# Reading the contacts of a minibinder on a T9SS sorting domain

The surface covered by this binder was a patch of β-strands, with exposed valines in the middle and loops around the rim. It belonged to a bacterial T9SS type A sorting domain-containing protein, and a 74-residue minibinder lay against it with two helices. Nobody measured binding here: every structure and outcome comes from computational prediction.

Target sequence: MVDAARPNPFATRTSIRLTLDAAAAVDVGVYDLAGRRLATLHAGPLAIGVHTFDWDGRPDDGGAVRSGVYFVRAGVVGHPATTQKLVMVRGD

Starting binder: LSREERRRVRKEIRTTQKYIRVVKGLIRGYERLLDETPEEKREKRKLYEDTKRFLEEQIIPNLEEKEARLKAML

Folding the sequences together gives this model.
């Protein structure tokens, strides 16, 4: 289960918390409104427990960072995907 | 509160006010996107409406409440 990001809104960095009841293959990505994947926060197996992923608002490909709404999606094999909205506020 | 603590609170108020301004600008942007998006593009319109509602109903009220709490500390 993915908790709401903290802080949210954020200017420089936010943290996303995922809690697993069992070991599973996990994919955590950040997407824009057009559905484009901007960043991979995790891909691969994770153990049971609480996992934290940070995002600093930067796309993996080094593209522009703009104020806006983004979406973190956690796909856990054997479970429905969960999505949370991120609100990023850039200086200016 | 000490002078230093009041200064920190005032800075946090200004930051919160900036966030409110930026988020309100995002809301206006979604209103414009909805005006420009044909009704037959239902999934895209729903996404914009849901996002605008999220900002209006969760983000703005929480920021305004935070601003009020910070101002009350002074």
């Amino acid at each position: 289960m993915v908790d709401a990001a903290r802080p949210n809104p954020f200017a420089t960095r936010t943290s996303i918390r995922l809690t697993l009841d069992a070991a599973a293959a996990v994919d955590v990505g950040v997407y824009d409104l057009a559905g484009r994947r901007l960043a991979t926060l995790h891909a691969g197996p994770l153990a049971i427990g609480v996992h934290t992923f940070d995002w600093d608002g930067r796309p993996d490909d080094g593209g522009a960072v703009r104020s806006g709404v983004y979406f973190v999606r956690a796909g856990v094999v054997g479970h429905p995907a969960t999505t949370q909205k991120l609100v990023m506020v850039r200086g200016d | 509160l000490s002078r230093e603590e009041r200064r920190r609170v005032r800075k946090e108020i200004r930051t919160t006010q900036k966030y409110i301004r930026v988020v309100k600008g995002l809301i206006r942007g979604y209103e414009r996107l909805l005006d420009e998006t044909p009704e037959e593009k239902r999934e895209k319109r729903k996404l914009y409406e849901d996002t605008k509602r999220f900002l209006e109903e969760q983000i703005i009220p929480n920021l305004e409440e935070k601003e009020a709490r910070l101002k009350a500390m002074l």

The target's strands contributed Gly68, Val69, Phe71, Lys85 and Val87. Its loops added Pro9, Leu33, Val89 and Gly91. Each mutant was built on the current lead, initially the starting binder, and compared with it. All mutations were in the binder.

## Helix 2 and the target's Pro9 and Val87

The mutant p.Ile59Lys/p.Leu63Phe was predicted to destabilize the complex severely. Both original side chains had rested on the target's Pro9, with Ile59 also reaching Val87, and the mutant had no reliable docking position. A charge on this nonpolar patch, extra bulk beside it, or both could have been responsible.

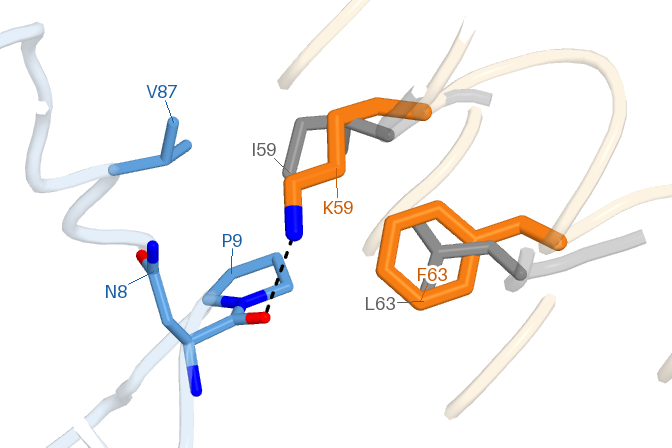
The p.Ile59Lys/p.Leu63Phe mutations by target Asn8, Pro9 and Val87, with old side chains gray, new ones orange and target residues blue. Dashes in these pictures mark polar contacts in a single prediction; a bond that most other predictions lack is treated as absent in the text.

With p.Val22Ala/p.Phe54His/p.Ile59Val, affinity was expected to fall sharply. Ala22 still met the target's Val89, but His54 kept only Lys85 and Val59 only Pro9, so both let go of target Val87. Binder Leu47 also lost target Phe71. Smaller or more polar side chains probably left the sheet poorly covered.

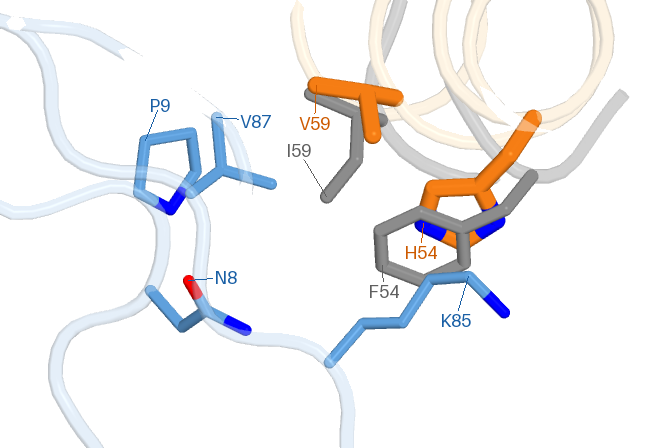
The p.Ile59Val and p.Phe54His mutations near target Pro9, Lys85 and Val87.

A large destabilization was predicted for p.Thr51Gln/p.Leu55Trp/p.Ile59Gln. The original residues had lined up over the target's Val69, Val87 and Pro9, and the mutant could not be placed with confidence. Polar amides and a bulky indole were plausibly a poor match for that hydrophobic strip.

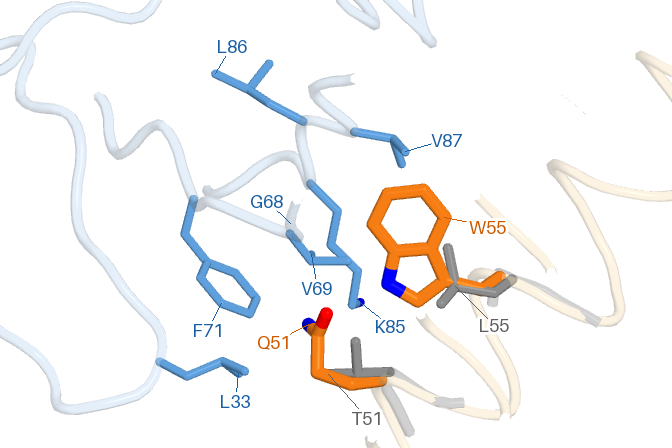
The p.Leu55Trp and p.Thr51Gln mutations, overlaid on the earlier pose, with target Val69 and Val87.

## Helix 1 along the target's C-terminal end

The combination p.Lys18Tyr/p.Tyr19Gln/p.Leu26Phe was expected to enhance affinity and became the current lead. Lys18 had touched only target Gly91, whereas Tyr18 spread across Val89, Gly91 and Asp92. Phe26 added target Ser67 and Val87 to leucine's contact with Gly68, while Gln19 kept Val89 but gave up Pro9. Glycine leaves backbone exposed for a flat ring to lie on, which may have suited both new aromatics.

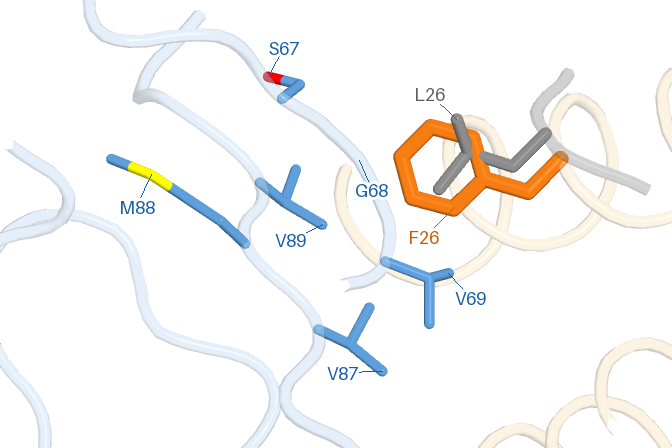
The p.Leu26Phe mutation with target Ser67, Gly68 and Val87.

Next, p.Tyr18Lys/p.Val23Tyr was predicted to destabilize the complex greatly, and no dependable binding mode emerged. It removed the ring lying along the target's tail and enlarged binder Val23, which had only grazed target Pro9, Val87 and Val89. The starting binder had docked with Lys18, so crowding at position 23 was a reasonable suspect.

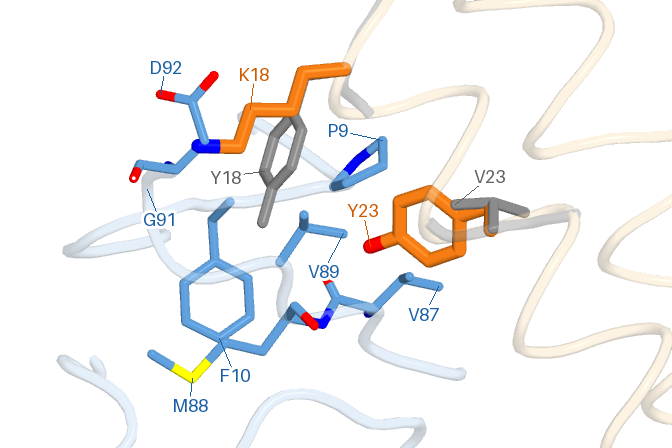
The p.Val23Tyr and p.Tyr18Lys mutations, overlaid on the earlier pose, with target Pro9, Val89 and Gly91.

## The patch around target Leu33, Val69 and Phe71

The pair p.Glu4Ala/p.Thr51Ile was predicted to stabilize the complex, and both mutations were kept. Position 4 made no lasting contact with either side chain. Like threonine, Ile51 touched target Val69 and Lys85, but it traded Leu33 for Phe71. Binder Asp50 gained a salt bridge to target Lys85, and binder Tyr48 replaced Tyr30 on target Leu33. Exchanging a hydroxyl for hydrocarbon probably suited this greasy spot.

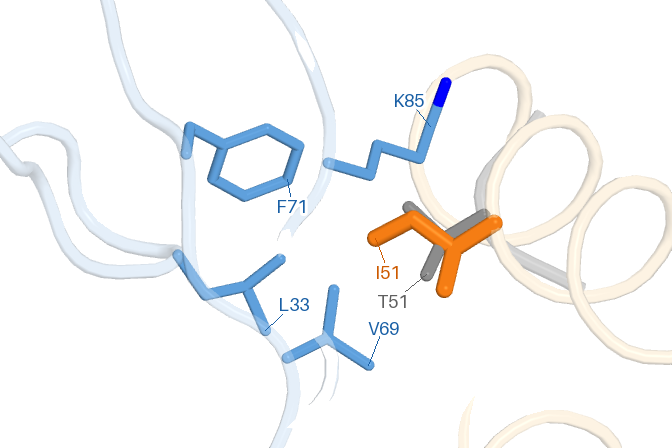
The p.Thr51Ile mutation among target Leu33, Val69, Phe71 and Lys85.

For p.Leu47Phe/p.Phe54Leu/p.Leu63Tyr, the expectation was a steep reduction in affinity. The replaced residues had covered target Leu33 and Phe71, Lys85 and Val87, and Pro9, respectively. No convincing complex formed in the prediction, suggesting that shape mattered along helix 2 as well as hydrophobicity.

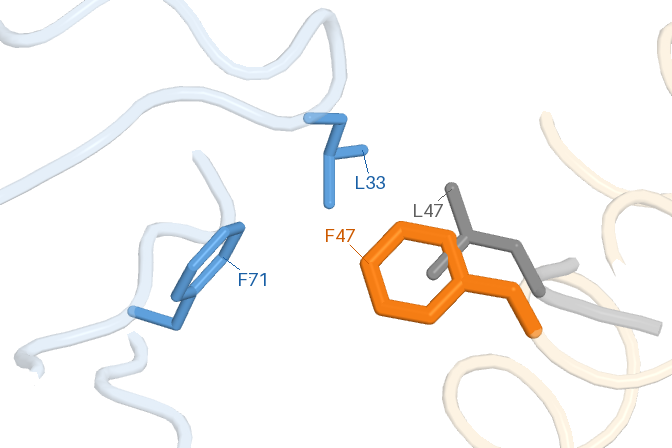
The p.Leu47Phe mutation beside target Leu33 and Phe71.

The mutant p.Tyr18Phe/p.Leu47Glu/p.Phe54Leu was predicted to be strongly destabilizing, and its placement was uncertain. Position 18 kept a ring, but a carboxylate replaced the leucine against target Leu33 and Phe71, where shedding water would be costly. This mutant shared Leu54 with the previous one, so that residue was also suspect.

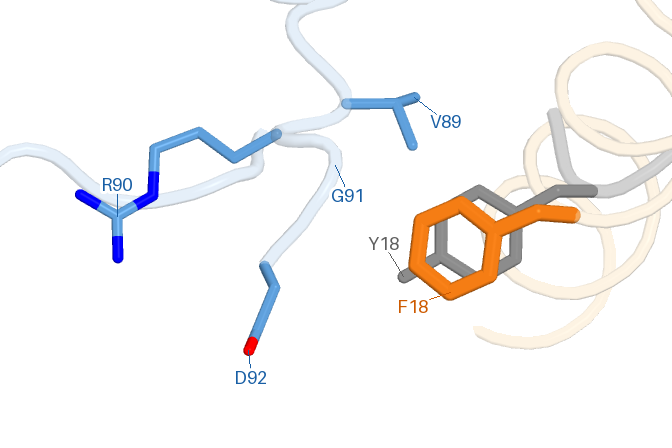
The p.Tyr18Phe mutation by target Val89, Gly91 and Asp92.

Affinity was expected to rise with p.Arg3Pro/p.Tyr30Phe/p.Glu40Ser, which took over as the current lead. Binder Tyr30 had been only brushing target Leu33 and Val69, and Phe30 settled onto both, although binder Phe54 lost target Val87. Removing the hydroxyl likely eased this nonpolar contact. Positions 3 and 40 had no persistent target contact, but indirect effects could not be excluded.

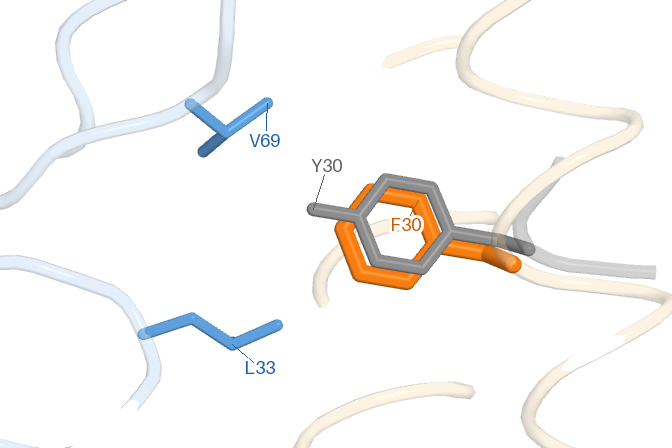
The p.Tyr30Phe mutation against target Leu33 and Val69.

## The target's Gly68 and its tail

The double mutant p.Phe26Leu/p.Leu47Val was expected to reduce affinity. Leu26 retained target Gly68 but lost Ser67 and Val87, while Val47 lost target Phe71 and hardly reached Leu33. New hydrogen bonds, from binder Thr15 to target Asp92 and from binder Tyr18 to the target's Arg90 backbone, apparently did not make up for the thinner packing.

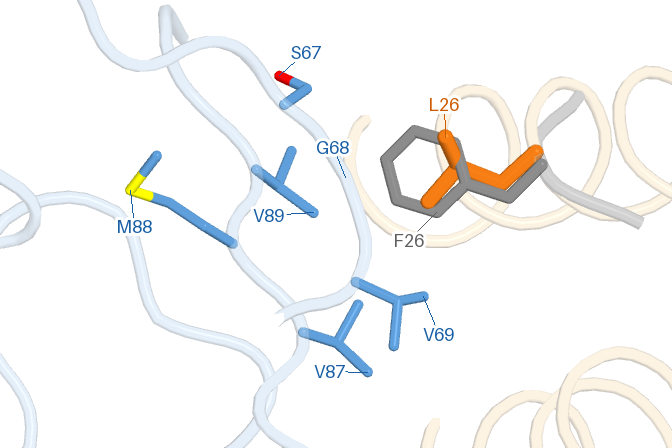
The p.Phe26Leu mutation with target Ser67, Gly68 and Val87.

Introducing p.Arg14Lys/p.Phe26Tyr/p.Leu47Met was predicted to destabilize the complex substantially. Tyr26 kept phenylalanine's contacts, added target Val89 and hydrogen-bonded to the backbone of Gly68 and Met88. However, Met47 and binder Tyr48 both left target Leu33, and Lys14 lost arginine's faint touch on target Asp92. These contacts did not clearly explain so large a drop.

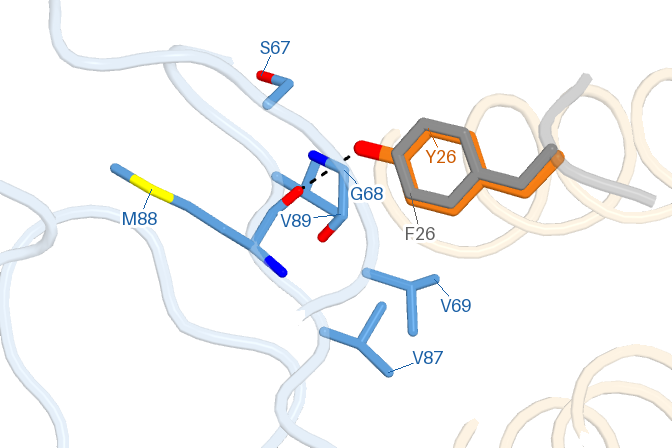
The p.Phe26Tyr mutation near target Gly68, Met88 and Val89.

Lower affinity was expected from p.Tyr18Asp/p.Leu33Lys. Binder position 33 merely skimmed the target's own Leu33 before and after. Asp18, in contrast, lost tyrosine's hold on target Val89, Gly91 and Asp92. It was probably too short, and its charge may have been repelled by Asp92.

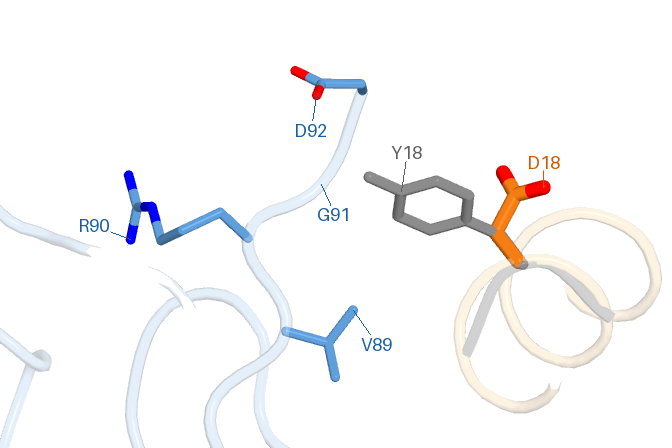
The p.Tyr18Asp mutation by target Val89, Gly91 and Asp92.

## Across both helices

The mutant p.Val22Asn/p.Leu33Pro/p.Ile59Glu was predicted to destabilize the complex drastically, leaving no trustworthy arrangement of the chains. Val22 had sat on target Val89, and Ile59 on target Asn8, Pro9 and Val87. Both became polar, while the proline could have disrupted helix 1.

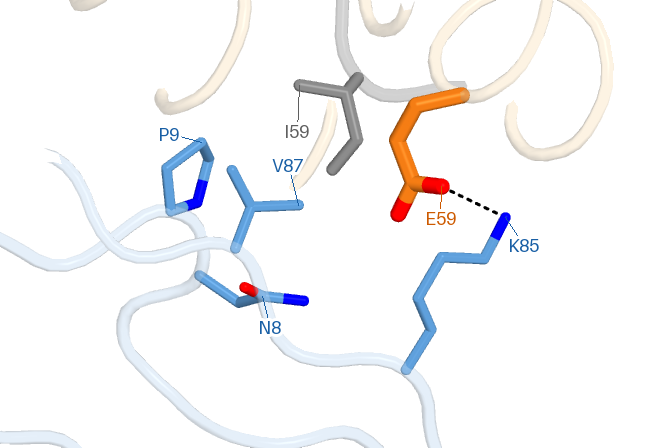
The p.Ile59Glu mutation near target Asn8, Pro9 and Val87.

Together, p.Tyr18Arg/p.Phe26Met/p.Ile51Thr were expected to reduce affinity. Met26 reached the same target residues as phenylalanine, but Arg18 exchanged tyrosine's packing for a hydrogen bond to the target's Arg90 backbone. Thr51 held only target Val69, and the salt bridge from binder Asp50 disappeared, consistent with isoleucine helping to seat helix 2.

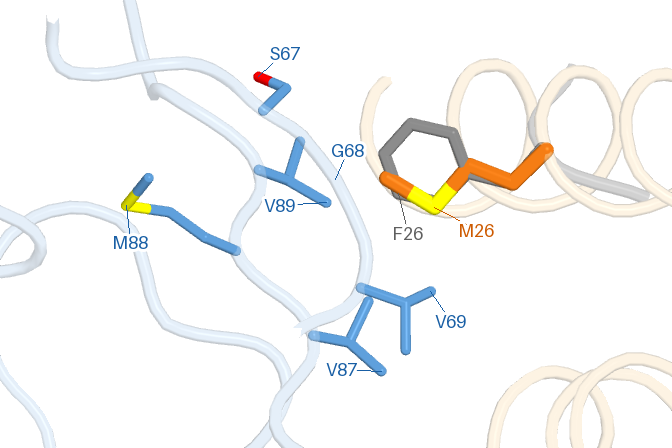
The p.Phe26Met mutation with target Ser67, Gly68 and Val87.

A major loss of stability was predicted for the complex with p.Val23Thr/p.Ile51Val/p.Ile59Arg, whose docking was unresolved. Valine shortened the side chain that had spanned target Val69, Phe71 and Lys85, and threonine added polarity near target Val89. Arginine brought a charge to target Pro9 and Val87, perhaps the harshest change.

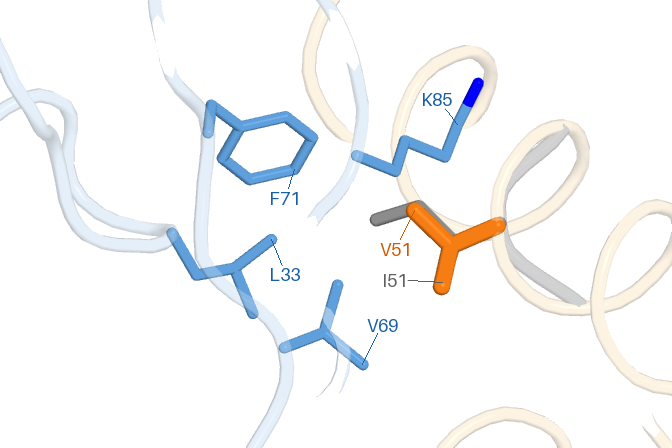
The p.Ile51Val mutation, overlaid on the earlier pose, with target Val69, Phe71 and Lys85.

The set p.Val23Phe/p.Leu33Asn/p.Ile59Glu was expected to reduce affinity markedly, and it gave no credible pose. Binder Leu33 had contributed little contact. The likelier problems were the ring at position 23 and the charge at 59, both facing target Pro9 and Val87.

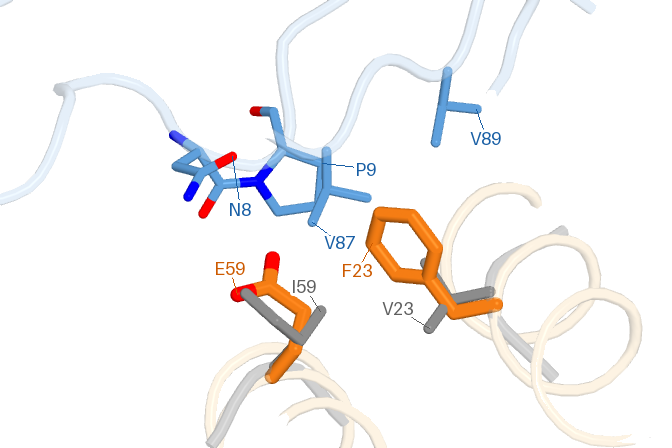
The p.Ile59Glu and p.Val23Phe mutations, overlaid on the earlier pose, with target Pro9, Val87 and Val89.

## The target's strands near Lys85

With p.Phe26Tyr/p.Ile51Arg, the complex was predicted to be far less stable and could not be modelled confidently. Arginine put a long, positive side chain where isoleucine had met target Val69, Phe71 and the like-charged Lys85. Tyr26, replacing the ring over target Gly68, had docked before, but that mutant also fared badly.

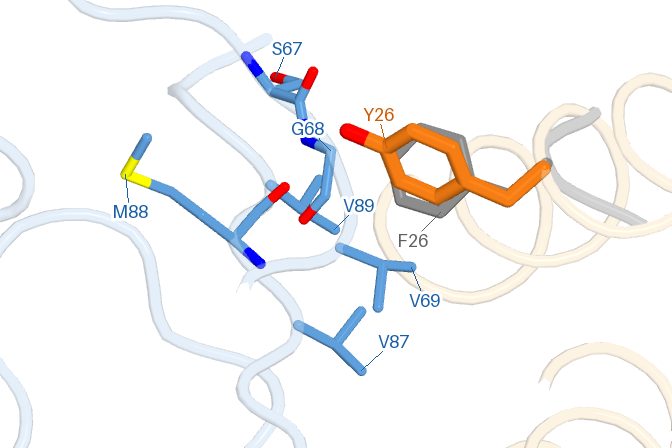
The p.Phe26Tyr mutation, overlaid on the earlier pose, with target Ser67, Gly68 and Val87.

The mutant p.Phe26Leu/p.Asp50Asn/p.Leu63Gly was expected to lower affinity by a wide margin. The binder shifted, leaving Leu26 off target Gly68 and only just against Val69. Neutral Asn50 lost the salt bridge to target Lys85, and Gly63 had no side chain to offer target Pro9. Loosening widely spaced anchors probably let the helices slide.

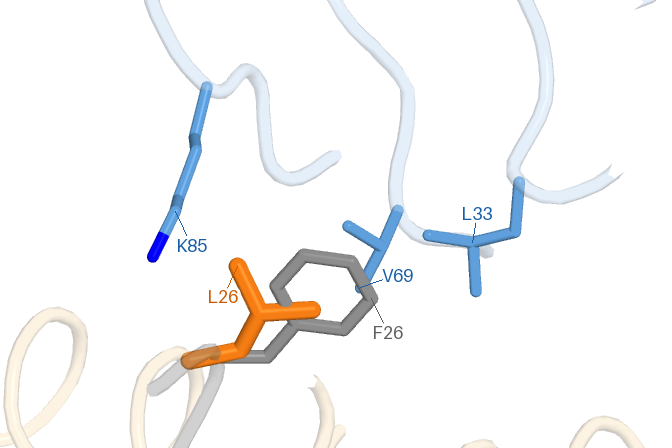
The p.Phe26Leu mutation, with the old binder overlaid on the new pose, near target Leu33, Val69 and Lys85.

The mutant p.Phe30Leu/p.Phe54Trp/p.Leu63Val was predicted to destabilize the complex. Trp54 extended from target Lys85 to Leu86 and Val87, and Val63 stayed on target Pro9. Yet Leu30 lost target Leu33 and Val69, and the salt bridge from binder Asp50 broke. The larger ring seemingly could not offset those losses.

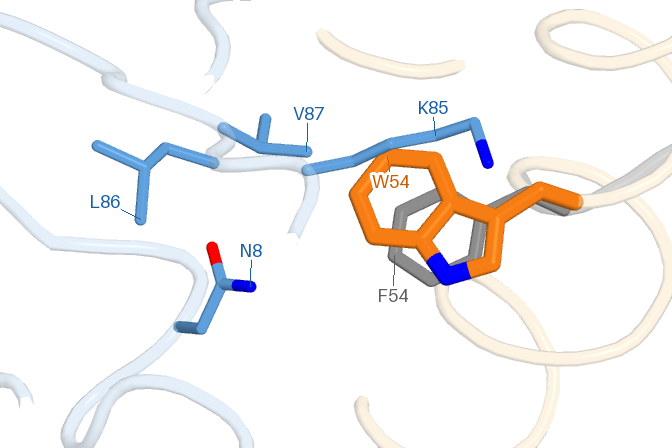
The p.Phe54Trp mutation beside target Lys85, Leu86 and Val87.

## The whole interface

The best design carried p.Arg3Pro/p.Glu4Ala/p.Lys18Tyr/p.Tyr19Gln/p.Leu26Phe/p.Tyr30Phe/p.Glu40Ser/p.Thr51Ile. Its interface was modelled with confidence, and it was predicted to form a much more stable complex than the starting binder.

Final binder: LSPAERRRVRKEIRTTQYQIRVVKGFIRGFERLLDETPESKREKRKLYEDIKRFLEEQIIPNLEEKEARLKAML

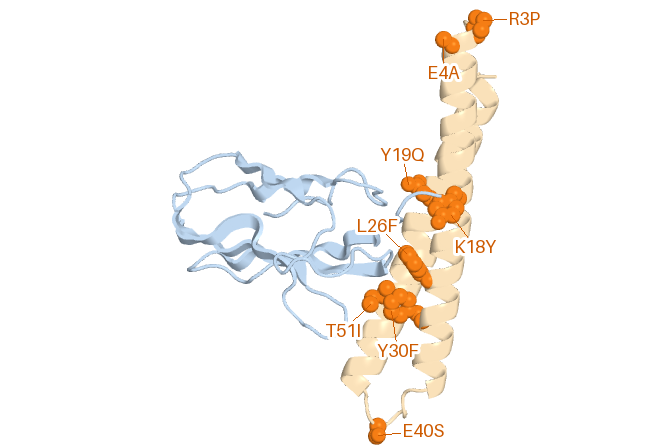
The final complex, with the target pale blue, the binder pale orange and side chains that differ from the start as orange spheres.

Because mutations always came in groups, the preferences at single positions remain inferences. On the binder's helix 1, the predictions favored aromatic rings: Tyr18 along the target's tail, Phe26 over target Gly68, and Phe30 on target Leu33 and Val69. Between them, compact Val22 and Val23 faced target Val89.

On helix 2, they favored a hydrophobic stripe. Leu47 and Ile51 covered target Phe71, Ile51 and Leu55 covered Val69, and Ile59 and Leu63 covered Pro9, with Ile59 also on Val87. At the edge, binder Phe54 lay against target Lys85 while binder Asp50 paired with its charge.

The predictions disfavored mutants with charged or amide side chains at binder positions 51 or 59, a charge at 47, rings at 23 or 63, or tyrosine at 26. Shrinking the hydrophobic anchors also went with weaker predicted binding, even when new hydrogen bonds appeared. Above all, they favored close nonpolar cover of the target's strands, with charge kept to the rim.